The target was a fibronectin type-III domain-containing protein from Lentimicrobium sp.

Target sequence: MTGKAASLPVIDDVDVVIDGGTATISANITPGNASTIVGLQHGATNEYGTDTRSEESPLSGYETVRDEWEITGLLPGTYHYMIYATNALGTAETEDLTFEII

Starting nanobody (numbered sequentially, not by an antibody scheme): QVQLVESGGGLVRPGGSLRLSCAASGSISSFYFVGWYRQAPGKQRELVARIFIGGHINYADSVKGRFTISRDNAKNAVYLQMNSLKPEDTAVYYCNALSSSDDGPEYWGQGTQVTVSS

Here is the predicted structure of the unmutated complex.
Amino acid sequence: MTGKAASLPVIDDVDVVIDGGTATISANITPGNASTIVGLQHGATNEYGTDTRSEESPLSGYETVRDEWEITGLLPGTYHYMIYATNALGTAETEDLTFEII
Amino acid sequence: QVQLVESGGGLVRPGGSLRLSCAASGSISSFYFVGWYRQAPGKQRELVARIFIGGHINYADSVKGRFTISRDNAKNAVYLQMNSLKPEDTAVYYCNALSSSDDGPEYWGQGTQVTVSS
């Protein structure tokens, strides 16, 4: 098929893997056939504090890509994060999400 | 290279208002986002408000209803109207933008101090 239209980015299949003081956050990003920047906001509160662009940004085309972020050196506690993906058509973002370091 | 310069900070009593301005030396209409972060002493820098290229606006929960971000693409300026200020809003406020070019750098201003004190 030719002439595929651009669309809003899609974020799905968000996952977190904890290993000691390290959290690995990952998600599927579908850029929607438009140049798409992806990032993770995270921190100890729902106001976050750190914004980390994915290494694969910007994405293009319509193939889904698995983006991943590693956060190390975390002390025990509850942490918050949100993933965003934005292109010229608009922005997709997750809700505020949490994970625990024990 | 784009430069971002903040202005409008100052000392204000609780309940007061301030309007921050961020002047950009280049076009802001081509950035993925432009916005404001703040950092209080001893705390991590946090997002306050951001406008994405498609027009979506994101506010920190702590400022929703009190702060309003806007932009003027013709003047390459971004504004933050801060109403009902609280001592907890005391921080250095930074203008921030992300270029839409491949692997474009994030740009940061040098910051403007906002102090809310009774």

All structures and binding outcomes reported here were predicted computationally, and none was measured experimentally.

## Trial 1: F52Q

The CDR2 mutation F52Q reduced predicted binding relative to the starting nanobody, which remained the parent sequence. Binder F52 had packed against target Y84, T86 and T91, whereas the glutamine variant could not be placed reliably on the target. A flexible, polar amide was probably a poor substitute for a flat ring on this strand surface.

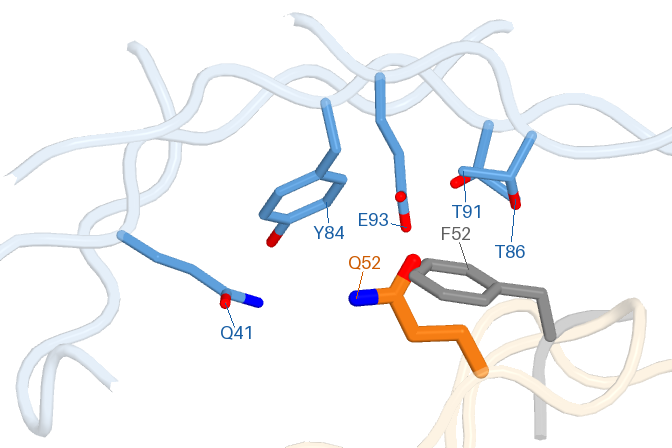
F52Q near target Y84, T86 and T91, with the old side chain in gray, the new one in orange and target residues in blue. The close-ups each come from a single predicted structure, whose polar contacts are dashed; the discussion ignores those that don't recur across predictions.

## Trial 2: Y32L

Y32L, in CDR1, was predicted to be deleterious and was not kept. The binder's tyrosine had hydrogen-bonded to target S35 and rested against I37. Leucine preserved hydrophobic character but lacked both ring and hydroxyl, and the resulting binding mode was uncertain.

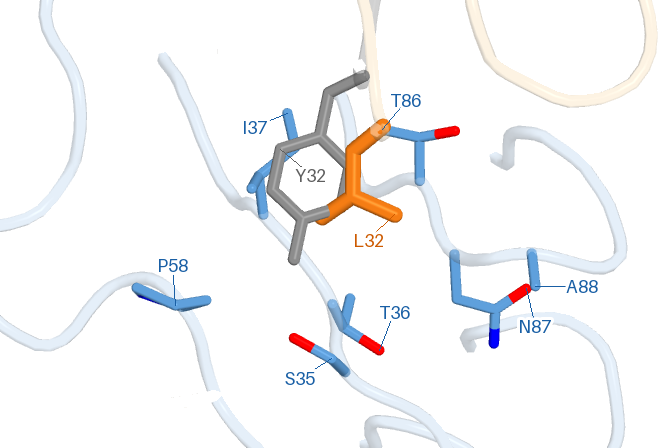
Y32L with target S35, T36 and I37.

## Trial 3: Y32V

The Y32V variant was expected to be a weaker binder than the parent sequence. No dependable complex emerged. Valine has no polar group to offer target S35 and may have been too short to cover I37 as tyrosine did.

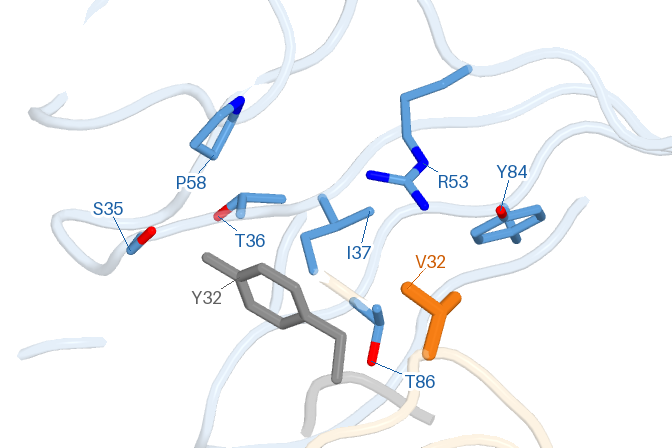
Y32V alongside target S35, I37 and P58.

## Trial 4: Y32G

Y32G was expected to hurt binding and was discarded. It removed the side chain that had engaged target S35 and I37, and the nanobody's position became uncertain. Glycine may also have made CDR1 more flexible.

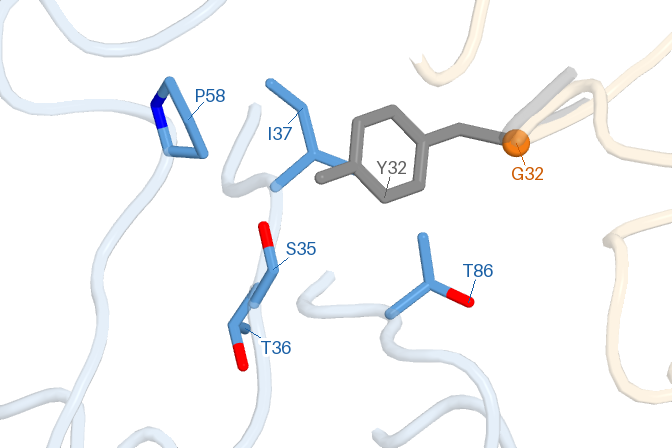
Y32G overlaid on the parent's pose, near target S35 and I37.

## Trial 5: R50H

Predicted binding fell with the CDR2 mutation R50H. Binder R50 had formed a salt bridge with target D51, and the histidine variant had no well-defined pose. Histidine is shorter and mostly uncharged at neutral pH, so it probably could not sustain this pairing.

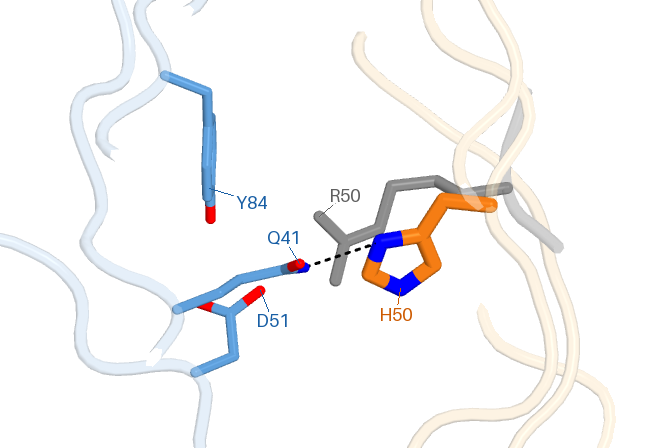
R50H with target Q41, D51 and Y84.

## Trial 6: I57T

I57T, also in CDR2, was predicted to weaken binding and was set aside. Binder I57 had no persistent contact with the target, yet the variant could not be positioned with confidence. The contacts did not explain this result.

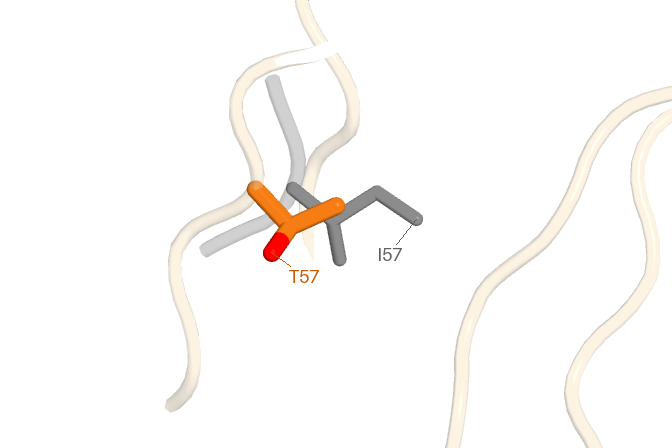
I57T, with no target residue close enough to be drawn.

## Trial 7: Y32E

Y32E lowered predicted binding compared with the parent sequence. Although glutamate can accept a hydrogen bond, no reliable complex was obtained, and its charge would be poorly suited to the nonpolar target I37. Together with the earlier substitutions, this suggested that binder position 32 needed tyrosine's combination of a ring for I37 and a hydroxyl for S35.

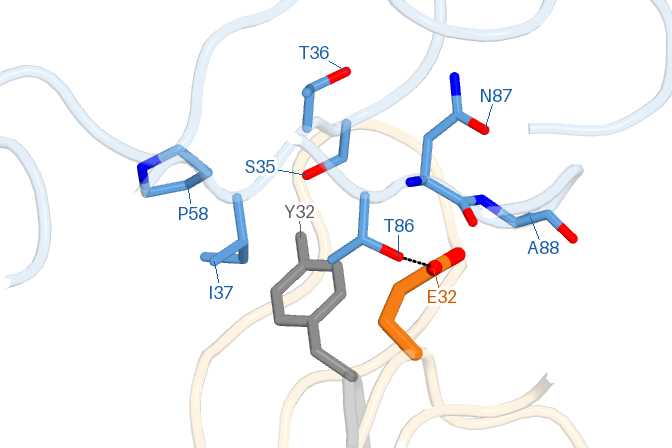
Y32E beside target S35, T36 and I37.

## Trial 8: G104F

The CDR3 mutation G104F was predicted to be deleterious, leaving the starting nanobody as the parent sequence. Binder G104 had hydrogen-bonded to target R53 through its backbone, and the variant's placement was uncertain. Phenylalanine has the same backbone atoms, so the problem may have been its bulk or the loss of a loop shape that glycine permits.

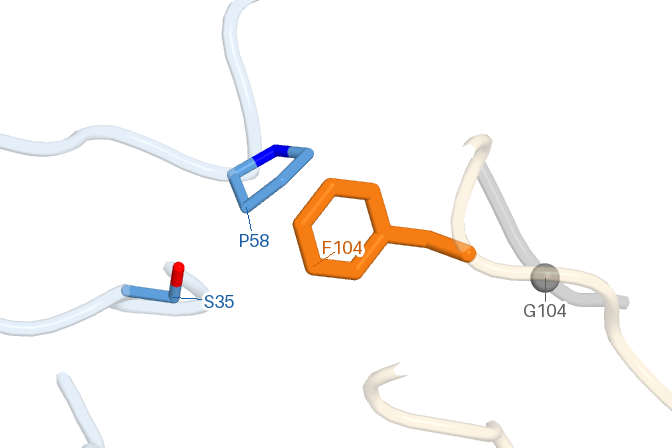
G104F with target S35 and P58.

## Trial 9: N58H

N58H, in CDR2, greatly improved predicted binding, and the variant became the parent sequence. Binder N58 had only grazed target Q41, M82 and E93, whereas H58 packed against E93 and hydrogen-bonded to it. The larger imidazole appeared better able to reach the carboxylate while providing a flat packing surface.

Contacts also appeared in the binder's framework: Y37 packed against target G49, R45 hydrogen-bonded to the G49 backbone, and L47 lay against target Q41. The predicted benefit may therefore have included closer seating of the whole nanobody.

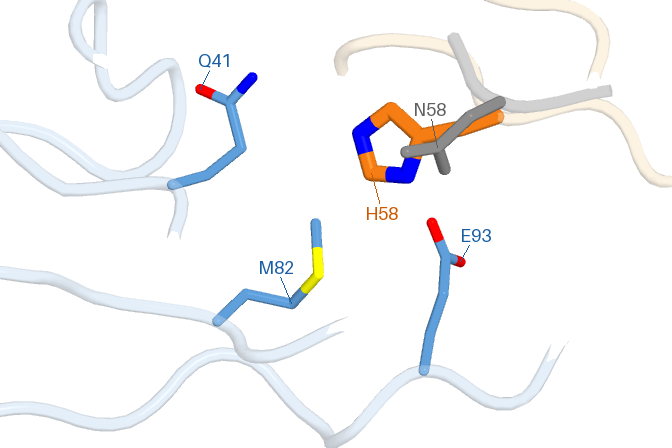
N58H with target Q41, M82 and E93.

## Trial 10: Y32L

Applied to the parent sequence carrying H58, Y32L sharply reduced predicted binding and was rejected. In place of a complex with binder Y32 engaging target S35 and I37, there was again no trustworthy pose. The added contacts with target E93 apparently could not compensate for losing the tyrosine.

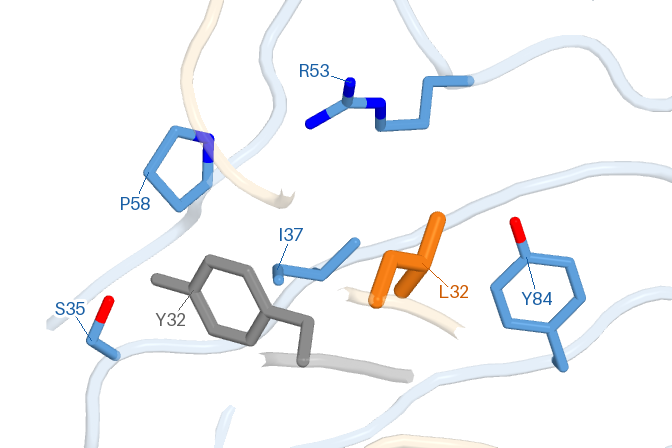
Y32L in the H58 background, near target S35, I37 and R53.

## Trial 11: F52Y

F52Y was predicted to be beneficial and joined N58H in the parent sequence. Binder Y52 retained the phenylalanine's packing against target Y84, T86 and T91, and added both packing and a hydrogen bond with E93. The likely advantage was that a hydroxyl could reach the carboxylate at the edge of the patch without sacrificing the ring.

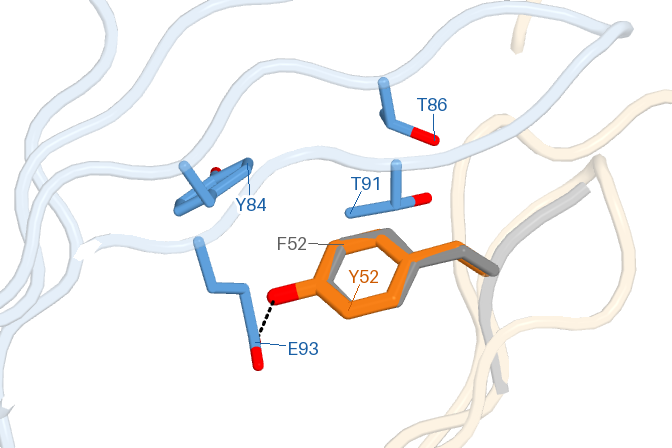
F52Y with target Y84, T86, T91 and E93.

## Trial 12: Y52K

The Y52K variant was expected to be a much weaker binder and was dropped. Lysine could in principle pair with target E93, but the model gave no settled binding mode. As with glutamine, a flexible polar chain seemed unable to replace a ring lying across target Y84, T86 and T91.

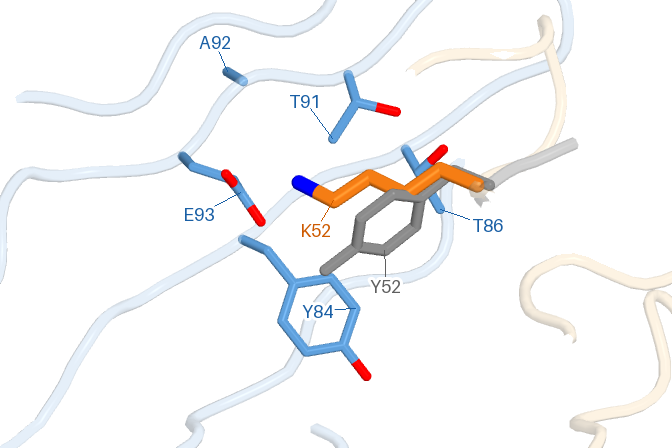
Y52K overlaid on the parent's pose, near target Y84, T86, T91 and E93.

## Trial 13: I53S

Predicted binding dropped steeply with the CDR2 mutation I53S, which was not retained. Binder I53 had packed against target N87, whereas serine made no lasting contact. Although asparagine is polar, this site seemed to call for side-chain bulk more than for a small hydrogen-bonding group.

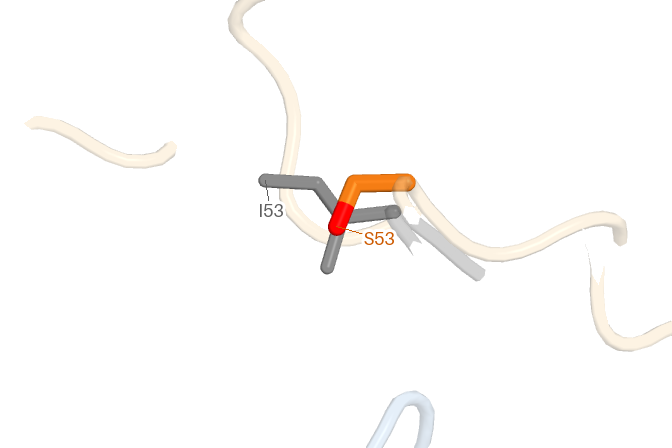
I53S with the parent binder overlaid on the variant's pose and no target residue close enough to be drawn.

## Trial 14: G54Y

G54Y, in CDR2, was expected to hurt binding substantially, so the parent sequence stood. Binder G54 had only brushed target N87, A88 and G90. The tyrosine packed against N87 and A88, but binder I53 lost its own contact with N87. The new side chain may have displaced its neighbor or distorted the CDR2 turn.

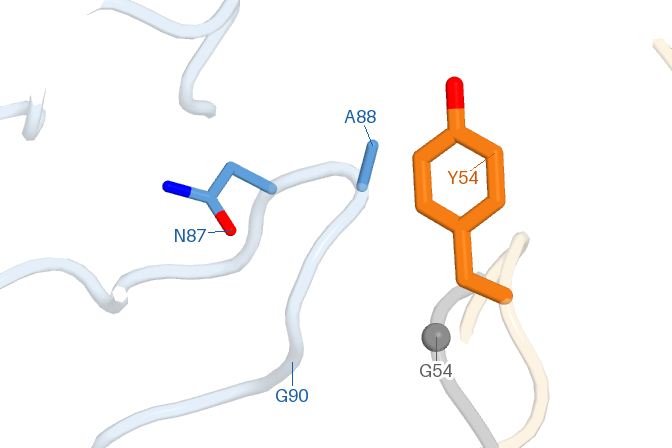
G54Y with target N87, A88 and G90.

## Trial 15: L98M

The CDR3 mutation L98M left predicted binding essentially unchanged and was not adopted. Like leucine, the binder's methionine packed against target I37 and R53, consistent with their similar size and nonpolar character. Binder F33 also gained a contact with I37, without an evident benefit.

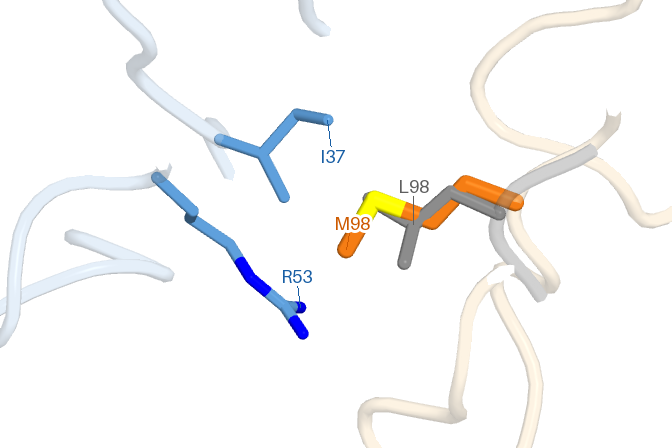
L98M with target I37 and R53.

## Trial 16: L98F

L98F was predicted to be about neutral, and the parent sequence kept its leucine. Phenylalanine maintained the packing against target I37 and R53, suggesting that the site tolerated nonpolar side chains of different shapes. Binder E106 was no longer close to the like-charged target D51, but this brought no clear predicted gain.

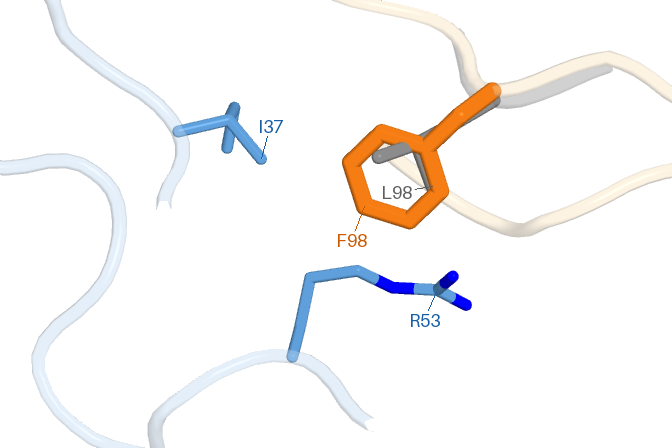
L98F with target I37 and R53.

## Trial 17: G54T

G54T was predicted to be strongly deleterious and was discarded. Where the binder's glycine had made only marginal contact, threonine packed against target G90 and hydrogen-bonded to T91. However, binder I53 again lost its packing against target N87. Two very different side chains had thus added contacts at the same cost, suggesting that glycine allowed CDR2 to hold I53 in place.

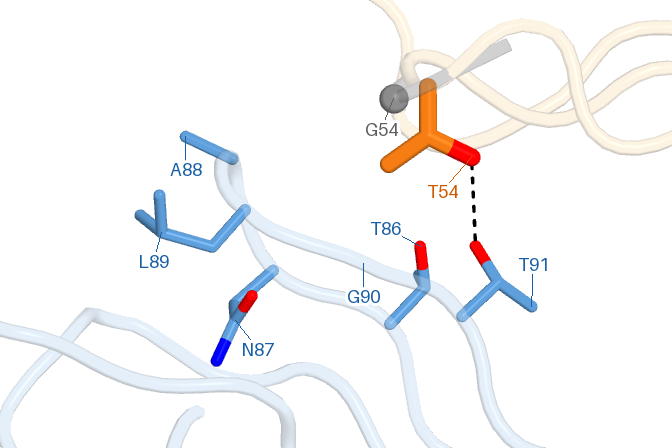
G54T with target N87, G90 and T91.

## Trial 18: L98K

With L98K, predicted binding was far weaker than for the parent sequence. The binder's lysine still packed against target I37, but leucine's packing with R53 gave way to two positive charges in close proximity. A new contact between binder I53 and target A88 did not compensate. Since methionine and phenylalanine were tolerated, charge repulsion was a more likely cause than size.

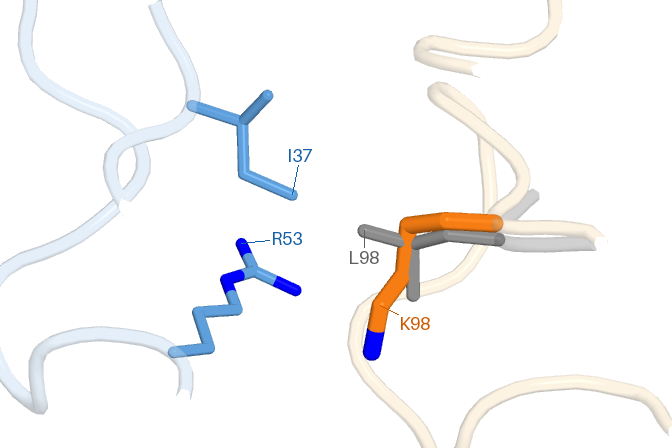
L98K with target I37 and R53.

## Final design and target preferences

The best design was the F52Y/N58H variant from trial 11. It had a confidently modelled interface and was predicted to bind far more strongly than the starting nanobody.

Final sequence: QVQLVESGGGLVRPGGSLRLSCAASGSISSFYFVGWYRQAPGKQRELVARIYIGGHIHYADSVKGRFTISRDNAKNAVYLQMNSLKPEDTAVYYCNALSSSDDGPEYWGQGTQVTVSS

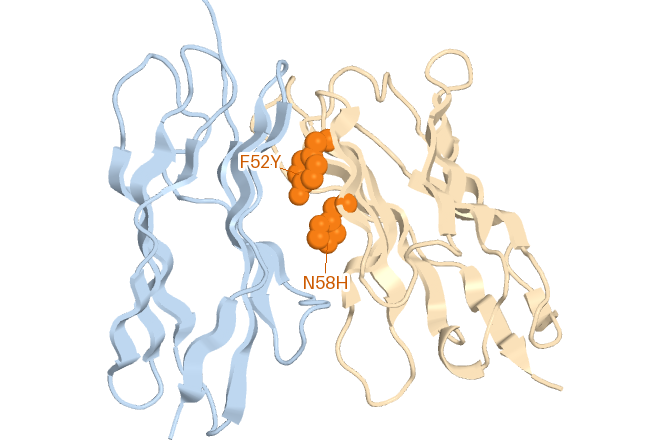
The final complex, with the target in pale blue, the binder in pale orange and the F52Y and N58H side chains as orange spheres.

The predictions favored a CDR2 that covered the target's Y84, T86 and T91 with an aromatic ring and offered hydrogen bonds to E93. Tyrosine at binder position 52 did both, and histidine at 58 gave the largest predicted gain. In the final model, binder Y52, H56 and H58 all hydrogen-bonded to target E93, with H58 also packing against M82.

Elsewhere, the predictions favored the original binder residues: tyrosine at 32 for target S35 and I37, arginine at 50 for target D51, and isoleucine at 53 for target N87, with glycine beside it at 54. Position 98 accepted leucine, methionine or phenylalanine against target I37 and R53. The binder's framework also engaged target Q41 and the A44 to G49 loop, and binder E106 formed a salt bridge with target R53, but these binder positions were not varied.

The changes to avoid, according to the predictions, were flexible polar chains at binder position 52, loss of the tyrosine at 32, shortening of the side chains at 50 or 53, and a positive charge at 98 next to target R53. G104F and I57T were also disfavored, for less clear reasons. Added contacts did not by themselves improve predicted binding: both side chains tried at 54 made new ones while costing I53 its contact with target N87.